Target: LigA protein from Actinomycetes (the sequence may be one domain of it).

Target sequence: MGYEDEVASVVAARRDELEADLEAAKRVAESLRAQLAEADRRVQTFEALLAFDANAVRPPAELSVGHVTLHAAMQMVLADAPNRMMRPADLAAAIHARGLYRMRDGRAVETQQIHARVGNYENLFAREGTFIKLK

Starting binder, the first running best: NEEEEEEEIEIELLEDLYEELEDIDEEELGDYFVVLLKVIRDGVETFVIILVDKNGEQHQYVVEGVSEEFFRENVKDYVLNSLDEIKLEQNQ

In silico complex, binder last:
């Protein structure tokens, strides 16, 4: 065991020790950030509950019209479309014409909302050029 | 001397559903914090989505006429719908 091997081993051991200490410190920092984030979420939740007035929430009237979500409305219309695809504007118009989904003020769904659902439900929808297709 | 029957109101946090919201695009979610509630009034279930903005103001969106199972299966879309509504209100 020569002097050069001993020096190389000391340098290697010190680097490895510093790298391990760095990684351990990073894991602690990540854990504390996660704990803080969870505590902040709890604070926001309790603040929301304290401000919430359950008496302002009333059950629906006797009308039993089922609620269709926007992505469900898209599935229904696209399933009936030629090649199971439509342009976003045509899809929005068809959803509105069939009364499947309306904005709270009664307006038709906008194409931006349709695009958001395609992005958020990639297991259900695909893009082919300017068309949205039901998978 | 009120003649009204006392209503029985129960509120349940649906915190286990927050996993279903993790993949909402940050652009769509913005600065809103989401609280999901089940409100039971005289045995009738109503679901409430509360969107809390960065100033602490709450925007409530009520989902009616669905079972808890259906709400849980579609909660992501209901949250996206409520976000759509608030953004449209702000652009008017």
């Amino acid at each position: 065991m020569g002097y050069e091997d001993e020096v190389a081993s000391v340098v290697a051991a010190r680097r490895d020790e510093l790298e391990a200490d760095l990684e351990a410190a990073k894991r602690v920092a990540e854990s504390l950030r996660a704990q803080l984030a969870e505590a902040d979420r709890r604070v926001q939740t309790f603040e929301a509950l304290l401000a919430f007035d359950a008496n302002a929430v009333r059950p629906p009237a006797e009308l039993s019209v089922g609620h269709v979500t926007l992505h469900a409305a898209m599935q229904m219309v696209l399933a009936d479309a030629p090649n199971r695809m439509m342009r976003p504007a045509d899809l929005a118009a068809a959803i509105h014409a069939r009364g499947l989904y309306r904005m709270r003020d009664g307006r038709a769904v906008e194409t931006q909302q349709i695009h958001a659902r395609v992005g958020n439900y990639e297991n259900l929808f695909a893009r082919e050029g300017t068309f949205i297709k039901l998978k | 001397n009120e003649e009204e029957e006392e209503e029985e109101i129960e509120i349940e946090l649906l915190e286990d559903l927050y996993e279903e919201l993790e993949d909402i695009d940050e652009e769509e979610l913005g600065d809103y914090f989401v609280v999901l509630l089940k409100v039971i009034r005289d045995g009738v279930e109503t679901f409430v989505i509360i969107l809390v903005d960065k100033n602490g103001e709450q925007h409530q969106y009520v989902v009616e006429g669905v079972s808890e199972e259906f709400f849980r299966e579609n909660v992501k879309d209901y949250v996206l719908n409520s976000l759509d509504e608030i953004k449209l209100e702000q652009n008017q």

Structures and effects alike are computed, the effects from interface scores, and nothing here is measured by experiment.

## Mutant 1

Three replacements go in together: Glu28Asp in a loop, Ile50Val in the third strand and Glu85Lys in the third helix. The mutant comes out behind in the prediction, so the starting design remains the running best. Neither version has a reliable predicted placement on the target, so no contacts can be named and the result stays unexplained. Glu85Lys is the boldest change, since it reverses a charge, but nothing isolates its effect.

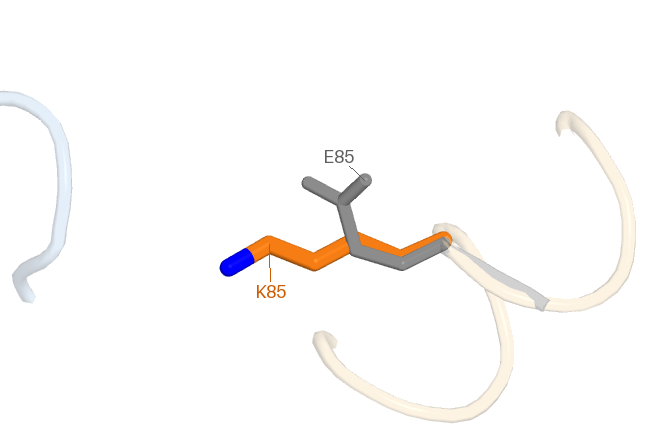
Glu85Lys in close-up, with the old side chain gray and the new one orange; target residues would be blue, but none is close enough to be drawn. Only one of the repeated predictions is pictured each time, with dashes for its possible hydrogen bonds; some don't hold up in repeat predictions, and the text doesn't count them.

## Mutant 2

Leu37Met in the second strand joins Leu80Phe and Glu85Pro in the third helix. Predicted affinity is lower, and the running best is unchanged. Again no dependable pose exists before or after. Two replacements trade one hydrophobic side chain for another, while the third removes an acid; which of them costs most cannot be told.

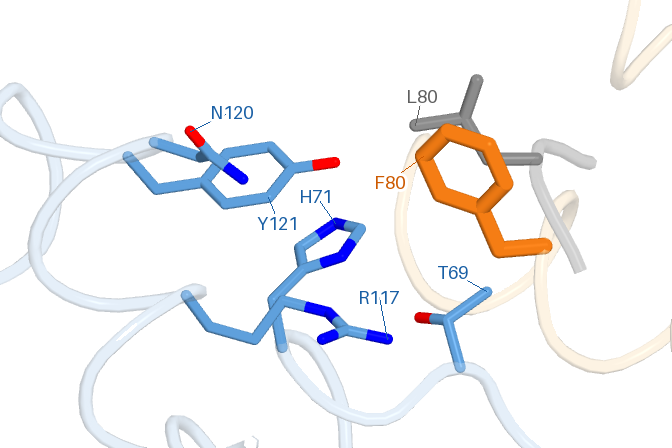
Leu80Phe in close-up, with target residues Thr69, His71, Arg117, Asn120 and Tyr121.

## Mutant 3

The single replacement is Gln92Met, at the binder's last residue, in a loop. It performs about the same in silico, and the running best is kept. A polar side chain becomes a hydrophobic one, yet the model places neither version firmly enough to show whether this residue meets the target at all.

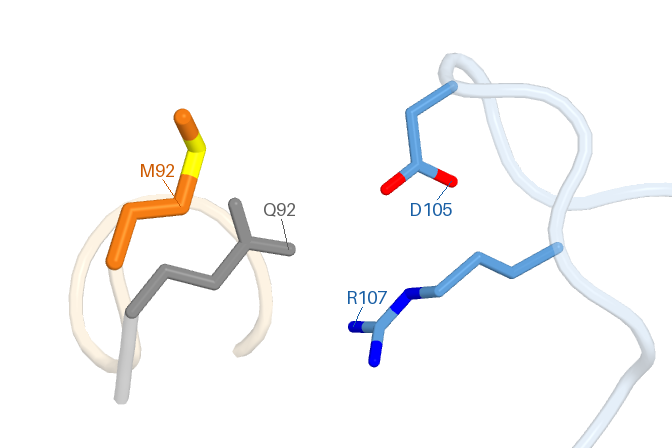
Gln92Met in close-up, with target residues Asp105 and Arg107.

## Mutant 4

Asp23Glu and Ile24Thr change neighbouring loop residues, and Val35Thr changes the second strand. By the model, this mutant is about as likely to bind as the running best, which stays in place. Without a trustworthy pose on either side, there are no contacts to weigh. The level result covers the trio, so it does not show that each replacement is harmless alone.

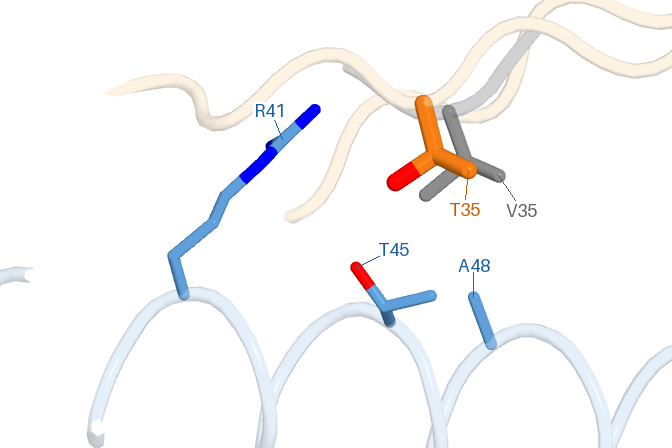
Val35Thr in close-up, with target residues Arg41, Thr45 and Ala48.

## Mutant 5

Leu13Lys in the first strand, Val35Leu in the second and Lys76Arg in the third helix are combined. The mutant underperforms in silico and is not carried forward. No contacts can be read with confidence. Leu13Lys puts a charge where a hydrophobic side chain was, which may be part of the cost, though the other two replacements could also contribute.

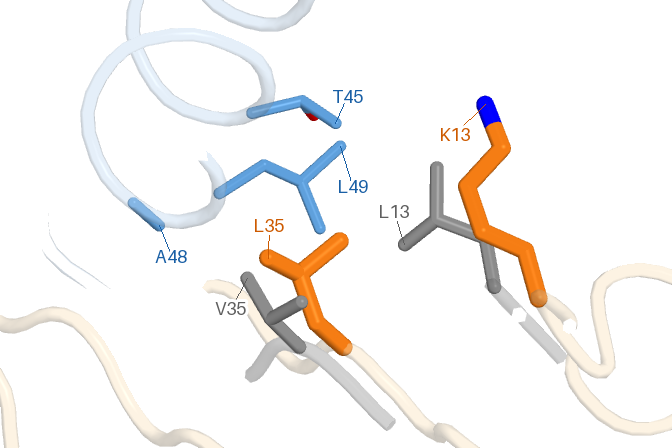
Leu13Lys and Val35Leu in close-up, with target residues Thr45, Ala48 and Leu49.

## Mutant 6

Glu7Val, alone, replaces an acidic loop residue near the binder's start with a small hydrophobic one. Predicted affinity is essentially unchanged, and the running best stays. The model now gives a pose, but Val7 makes no lasting contact with the target in it. That fits a position with little direct say in binding.

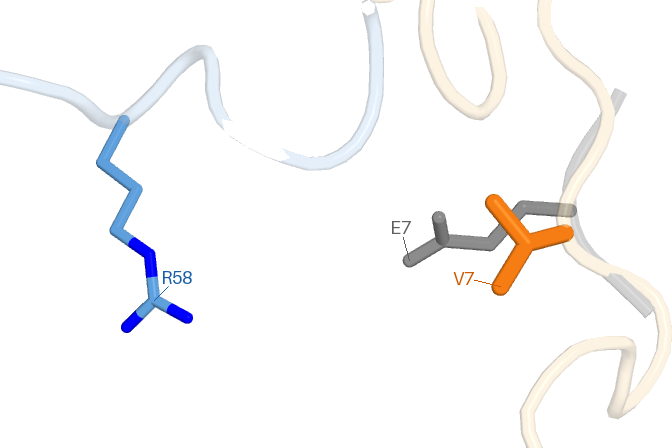
Glu7Val in close-up, with target residue Arg58.

## Mutant 7

Asp84His is the only replacement, in the third helix. It is predicted to stabilize the complex by a large margin, and it becomes the running best. Asp84 had no reliable placement to compare. His84 hydrogen-bonds to the target's Glu110, Gln112 and Gln113, and also lies against the two glutamines. Histidine is both polar and aromatic, which probably suits this mixed patch.

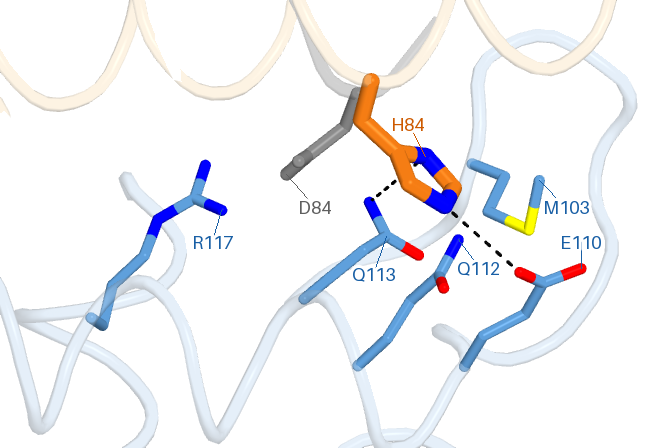
Asp84His in close-up, with target residues Met103, Glu110, Gln112, Gln113 and Arg117.

## Mutant 8

Three replacements fall in the third helix: Asn81Asp, Leu88Tyr and His84Asp, which restores the starting residue. The mutant comes out level in the prediction, and the running best is kept.

Asn81 hydrogen-bonds to the target's Tyr101; Asp81 instead reaches Thr69, the backbone of Leu70 and, through a salt bridge, Arg117. Asp84 gives up Glu110 and Gln112, holds a hydrogen bond to Gln113 and forms its own salt bridge with Arg117. Tyr88 rests on Met103, Glu110, Gln112 and Gln113, where Leu88 made only slight contact. Elsewhere, Phe70 loses His67 and Thr69. The new charge pairs may offset the losses, leaving no net gain.

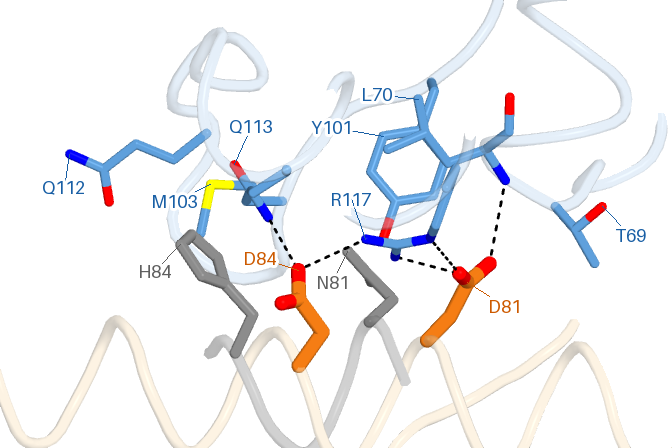
His84Asp and Asn81Asp in close-up, with target residues Thr69, Leu70, Tyr101, Met103, Gln112, Gln113 and Arg117.

## Mutant 9

Ile11Leu in the first strand is combined with Lys76Ser and Leu80Met in the third helix. Predicted affinity is far lower, and the running best stands. Before the change, Ile11 sits against the target's Phe52 and Ala54, Lys76 hydrogen-bonds to the backbone of Asn120 and touches Tyr121, and Leu80 covers Arg117 and Asn120. Afterwards the pose is no longer dependable. Serine is much shorter than lysine, so lost reach at residue 76 may contribute.

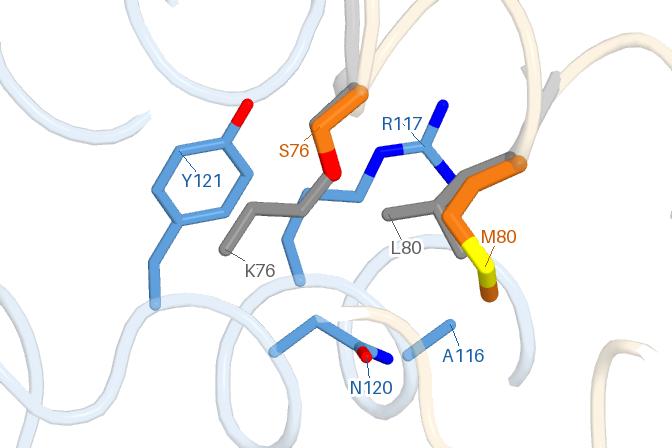
Leu80Met and Lys76Ser in close-up, laid onto the earlier design's pose, with target residues Ala116, Arg117, Asn120 and Tyr121.

## Mutant 10

Asp25Asn in a loop comes with Val39Ile and Arg41Lys in the second strand. This mutant outperforms the running best in silico and replaces it.

Asn25 keeps its backbone hydrogen bond to the target's Asn120, and its side chain adds one to the backbone of Gly119. Ile39 stays against Phe52, as Val39 did. Lys41 gives up Arg41's hydrogen bonds to the backbone of Ala54 and Val57, leaving a slight touch on Asn55, but it also leaves the neighbourhood of the target's like-charged Arg58. Glu28 gains a hydrogen bond to Asn120. The added contacts around Asn25 probably help, though no variant separates the three replacements.

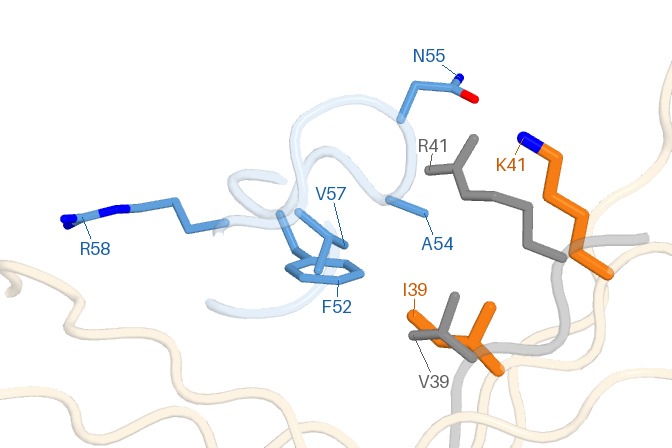
Arg41Lys and Val39Ile in close-up, with target residues Phe52, Ala54, Asn55, Val57 and Arg58.

## Mutant 11

Ile11Val in the first strand joins Asp77Glu and Leu88Tyr in the third helix. The mutant is predicted to destabilize the complex strongly, so the running best remains.

Asp77 is a hub: it bonds to His71 and to the backbone of Leu70 and His71, pairs with Arg117 in a salt bridge, and uses its own backbone to reach Arg117 and Tyr121. Glu77 keeps the salt bridge and the bond to His71 and gains one to Tyr121, but loses the rest of that hydrogen-bond network. Tyr88 settles on Arg107, while Val11 has no stable contact. The longer acid may fit this site less well.

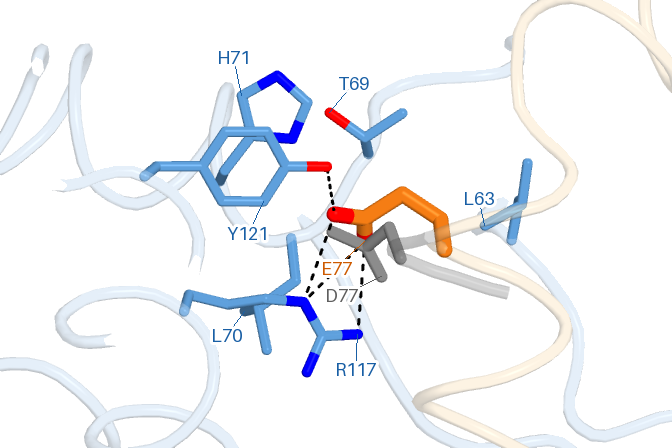
Asp77Glu in close-up, with target residues Leu63, Thr69, Leu70, His71, Arg117 and Tyr121.

## Mutant 12

Leu37Val in the second strand is combined with Asp77Met and Glu85Tyr in the third helix. It is much less likely to bind, by the model, and is set aside. In the running best, Leu37 lies against the target's Leu49 and Phe52, Asp77 serves its hub, and Glu85 forms a salt bridge with Arg104. No reliable pose survives. Two acids that pair with target arginines are gone at once, which probably matters, but their shares cannot be separated.

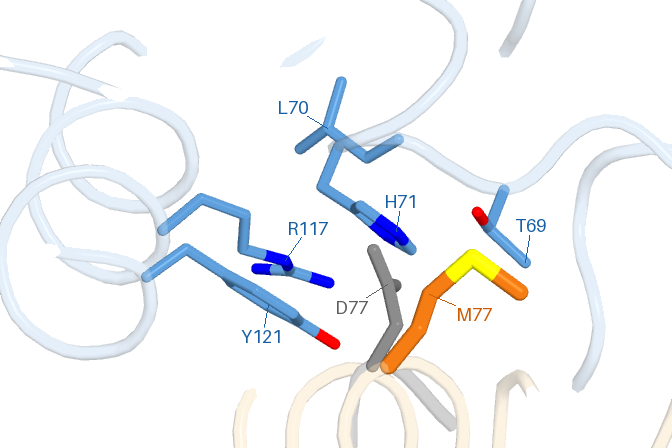
Asp77Met in close-up, laid onto the earlier design's pose, with target residues Thr69, Leu70, His71, Arg117 and Tyr121.

## Mutant 13

Asp77Glu is now tested alone. Predicted affinity is far lower, and the running best is kept. Glu77 retains the salt bridge with Arg117 and bonds to His71, Tyr121 and the backbone of Leu70, but loses those to the backbone of His71 and from its own backbone to Arg117. At a distance, Asn25 and Glu28 lose their contacts with Gly119 and Asn120. As the charge is the same, the extra length of glutamate is the likely problem.

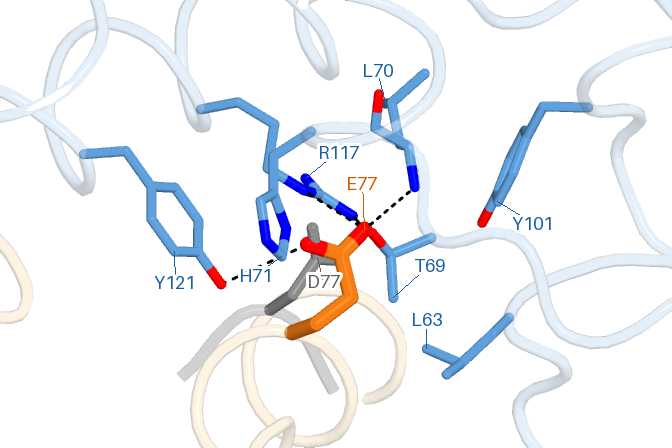
Asp77Glu in close-up, with target residues Leu63, Thr69, Leu70, His71, Tyr101, Arg117 and Tyr121.

## Mutant 14

Val62Thr in the fourth strand accompanies Asp77Glu and Leu88Tyr in the third helix. The prediction puts this mutant far behind, and the running best does not change. Val62 rests on the target's Val57; Thr62 only grazes Arg58, Pro59, Pro60 and Ala61. Glu77 again keeps Arg117 but loses both bonds made by its backbone. Tyr88 gains contact with Arg107, with no visible benefit overall. Asp77Glu is costly alone, so it probably accounts for much of the drop.

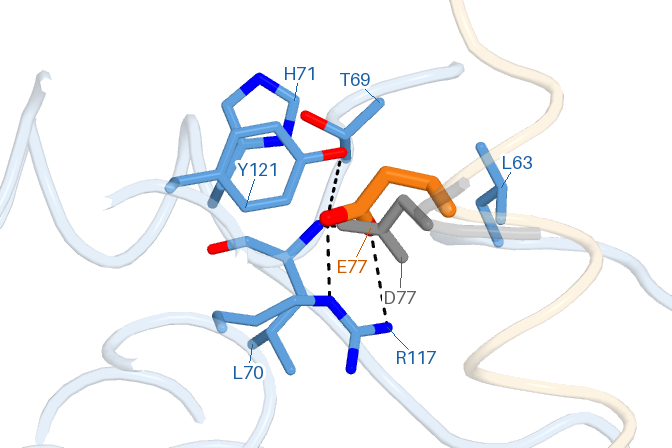
Asp77Glu in close-up, with target residues Leu63, Thr69, Leu70, His71, Arg117 and Tyr121.

## Mutant 15

Phe33Met in the second strand, Tyr61Asp in the fourth and Asp77Leu in the third helix go in together. The mutant heavily underperforms in silico and is dropped. Phe33 had covered the target's Arg41, Gln44 and Thr45, and Tyr61 had only brushed Ala61. The new pose is too uncertain to read. Leucine cannot supply the charge that Asp77 offers Arg117, a likely part of the loss.

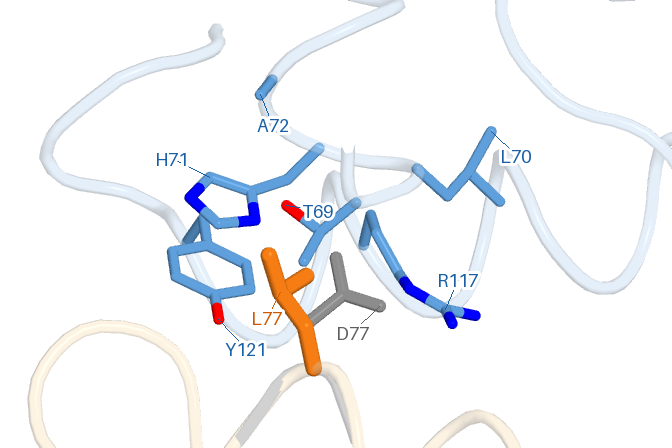
Asp77Leu in close-up, laid onto the earlier design's pose, with target residues Thr69, Leu70, His71, Ala72, Arg117 and Tyr121.

## Mutant 16

Val48Ser in the third strand is joined by Asn74Tyr and Asn81Tyr in the third helix. Predicted affinity falls steeply, and the running best holds. Val48 had sat against the target's Phe52, Asn74 had hydrogen-bonded to Thr69, and Asn81 had done the same with Tyr101. None of these contacts can be confirmed afterwards. Two tyrosines are much bulkier than the asparagines they replace, so crowding is possible.

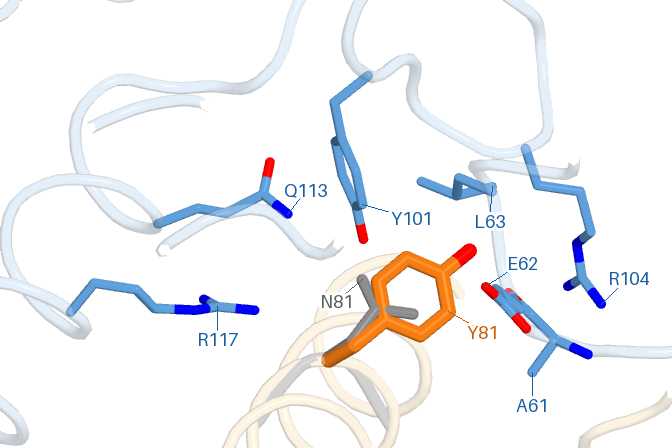
Asn81Tyr in close-up, laid onto the earlier design's pose, with target residues Ala61, Glu62, Leu63, Tyr101, Arg104, Gln113 and Arg117.

## Mutant 17

Ile11Val in the first strand, Tyr18Arg in the second helix and Glu64Ser in a loop are combined. The mutant comes out ahead in the prediction and becomes the running best. Val11 makes light contact with the target's Phe52 and Ala54, and Ser64 with Pro59, Pro60 and His67. Arg18 lies against the target's Arg41, where Tyr18 had no stable contact, although the two charges are alike. Leu13 loses Leu49. These mixed changes do not clearly explain the gain.

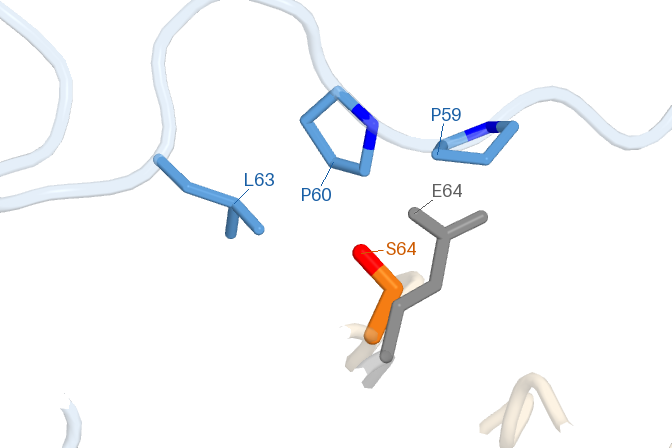
Glu64Ser in close-up, with target residues Pro59, Pro60 and Leu63.

## Mutant 18

Leu13Thr in the first strand, Ile50Gly in the third and Glu89His in the third helix form the set. Predicted affinity is far lower, and the running best is retained. Leu13 had rested on the target's Thr45, Ile50 on Phe52, and Glu89 had paired with Arg104 in a salt bridge. The model no longer gives a dependable pose. Glycine has no side chain to cover Phe52, which probably contributes.

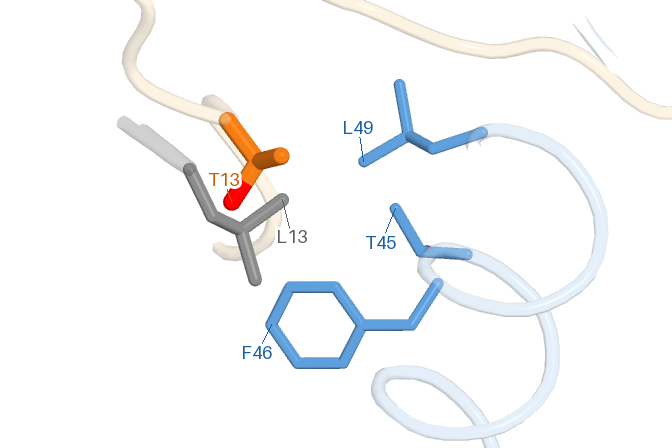
Leu13Thr in close-up, with target residues Thr45, Phe46 and Leu49.

## The design that stands

The overall best is Mutant 17, which carries Ile11Val, Tyr18Arg, Asp25Asn, Val39Ile, Arg41Lys, Glu64Ser and Asp84His. Its predicted affinity is far higher than the starting design's.

Final binder sequence: NEEEEEEEIEVELLEDLREELEDINEEELGDYFVVLLKIIKDGVETFVIILVDKNGEQHQYVVSGVSEEFFRENVKDYVLNSLHEIKLEQNQ

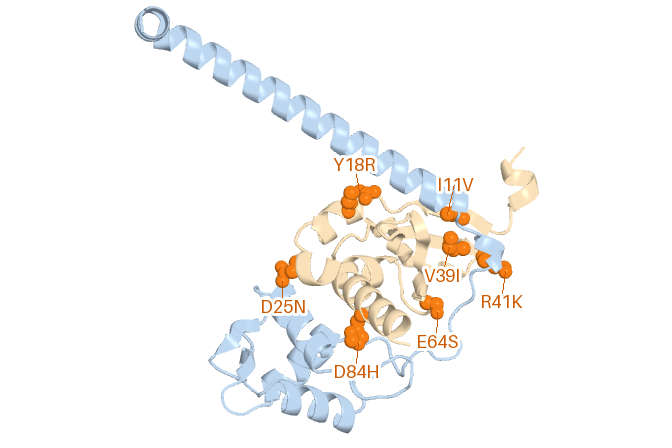
The whole final complex, with the target pale blue, the binder pale orange and the side chains that differ from the start as orange spheres.

## What this target wants from a binder

The predictions favor a third helix rich in polar and acidic side chains. Residue 77 is the clearest case: aspartate meets Leu70, His71, Arg117 and Tyr121, and glutamate alone is enough to cost a great deal. Methionine and leucine there also appear only in mutants that fall far behind. Histidine at 84 brings a large predicted gain by itself, although aspartate holds level when residues 81 and 88 change too. Acids at 85 and 89 pair with Arg104; every mutant that replaces either one does worse, always with other changes present.

The strands call for hydrophobic side chains. Leu13, Leu37, Ile39, Val48 and Ile50 cover the target around Thr45, Leu49 and Phe52. Polar, charged or missing side chains at 13, 48 and 50 are best avoided, though those losses come from grouped replacements. Near Gly119 and Asn120, the predictions favor asparagine at 25 and lysine at 76, again without isolated proof.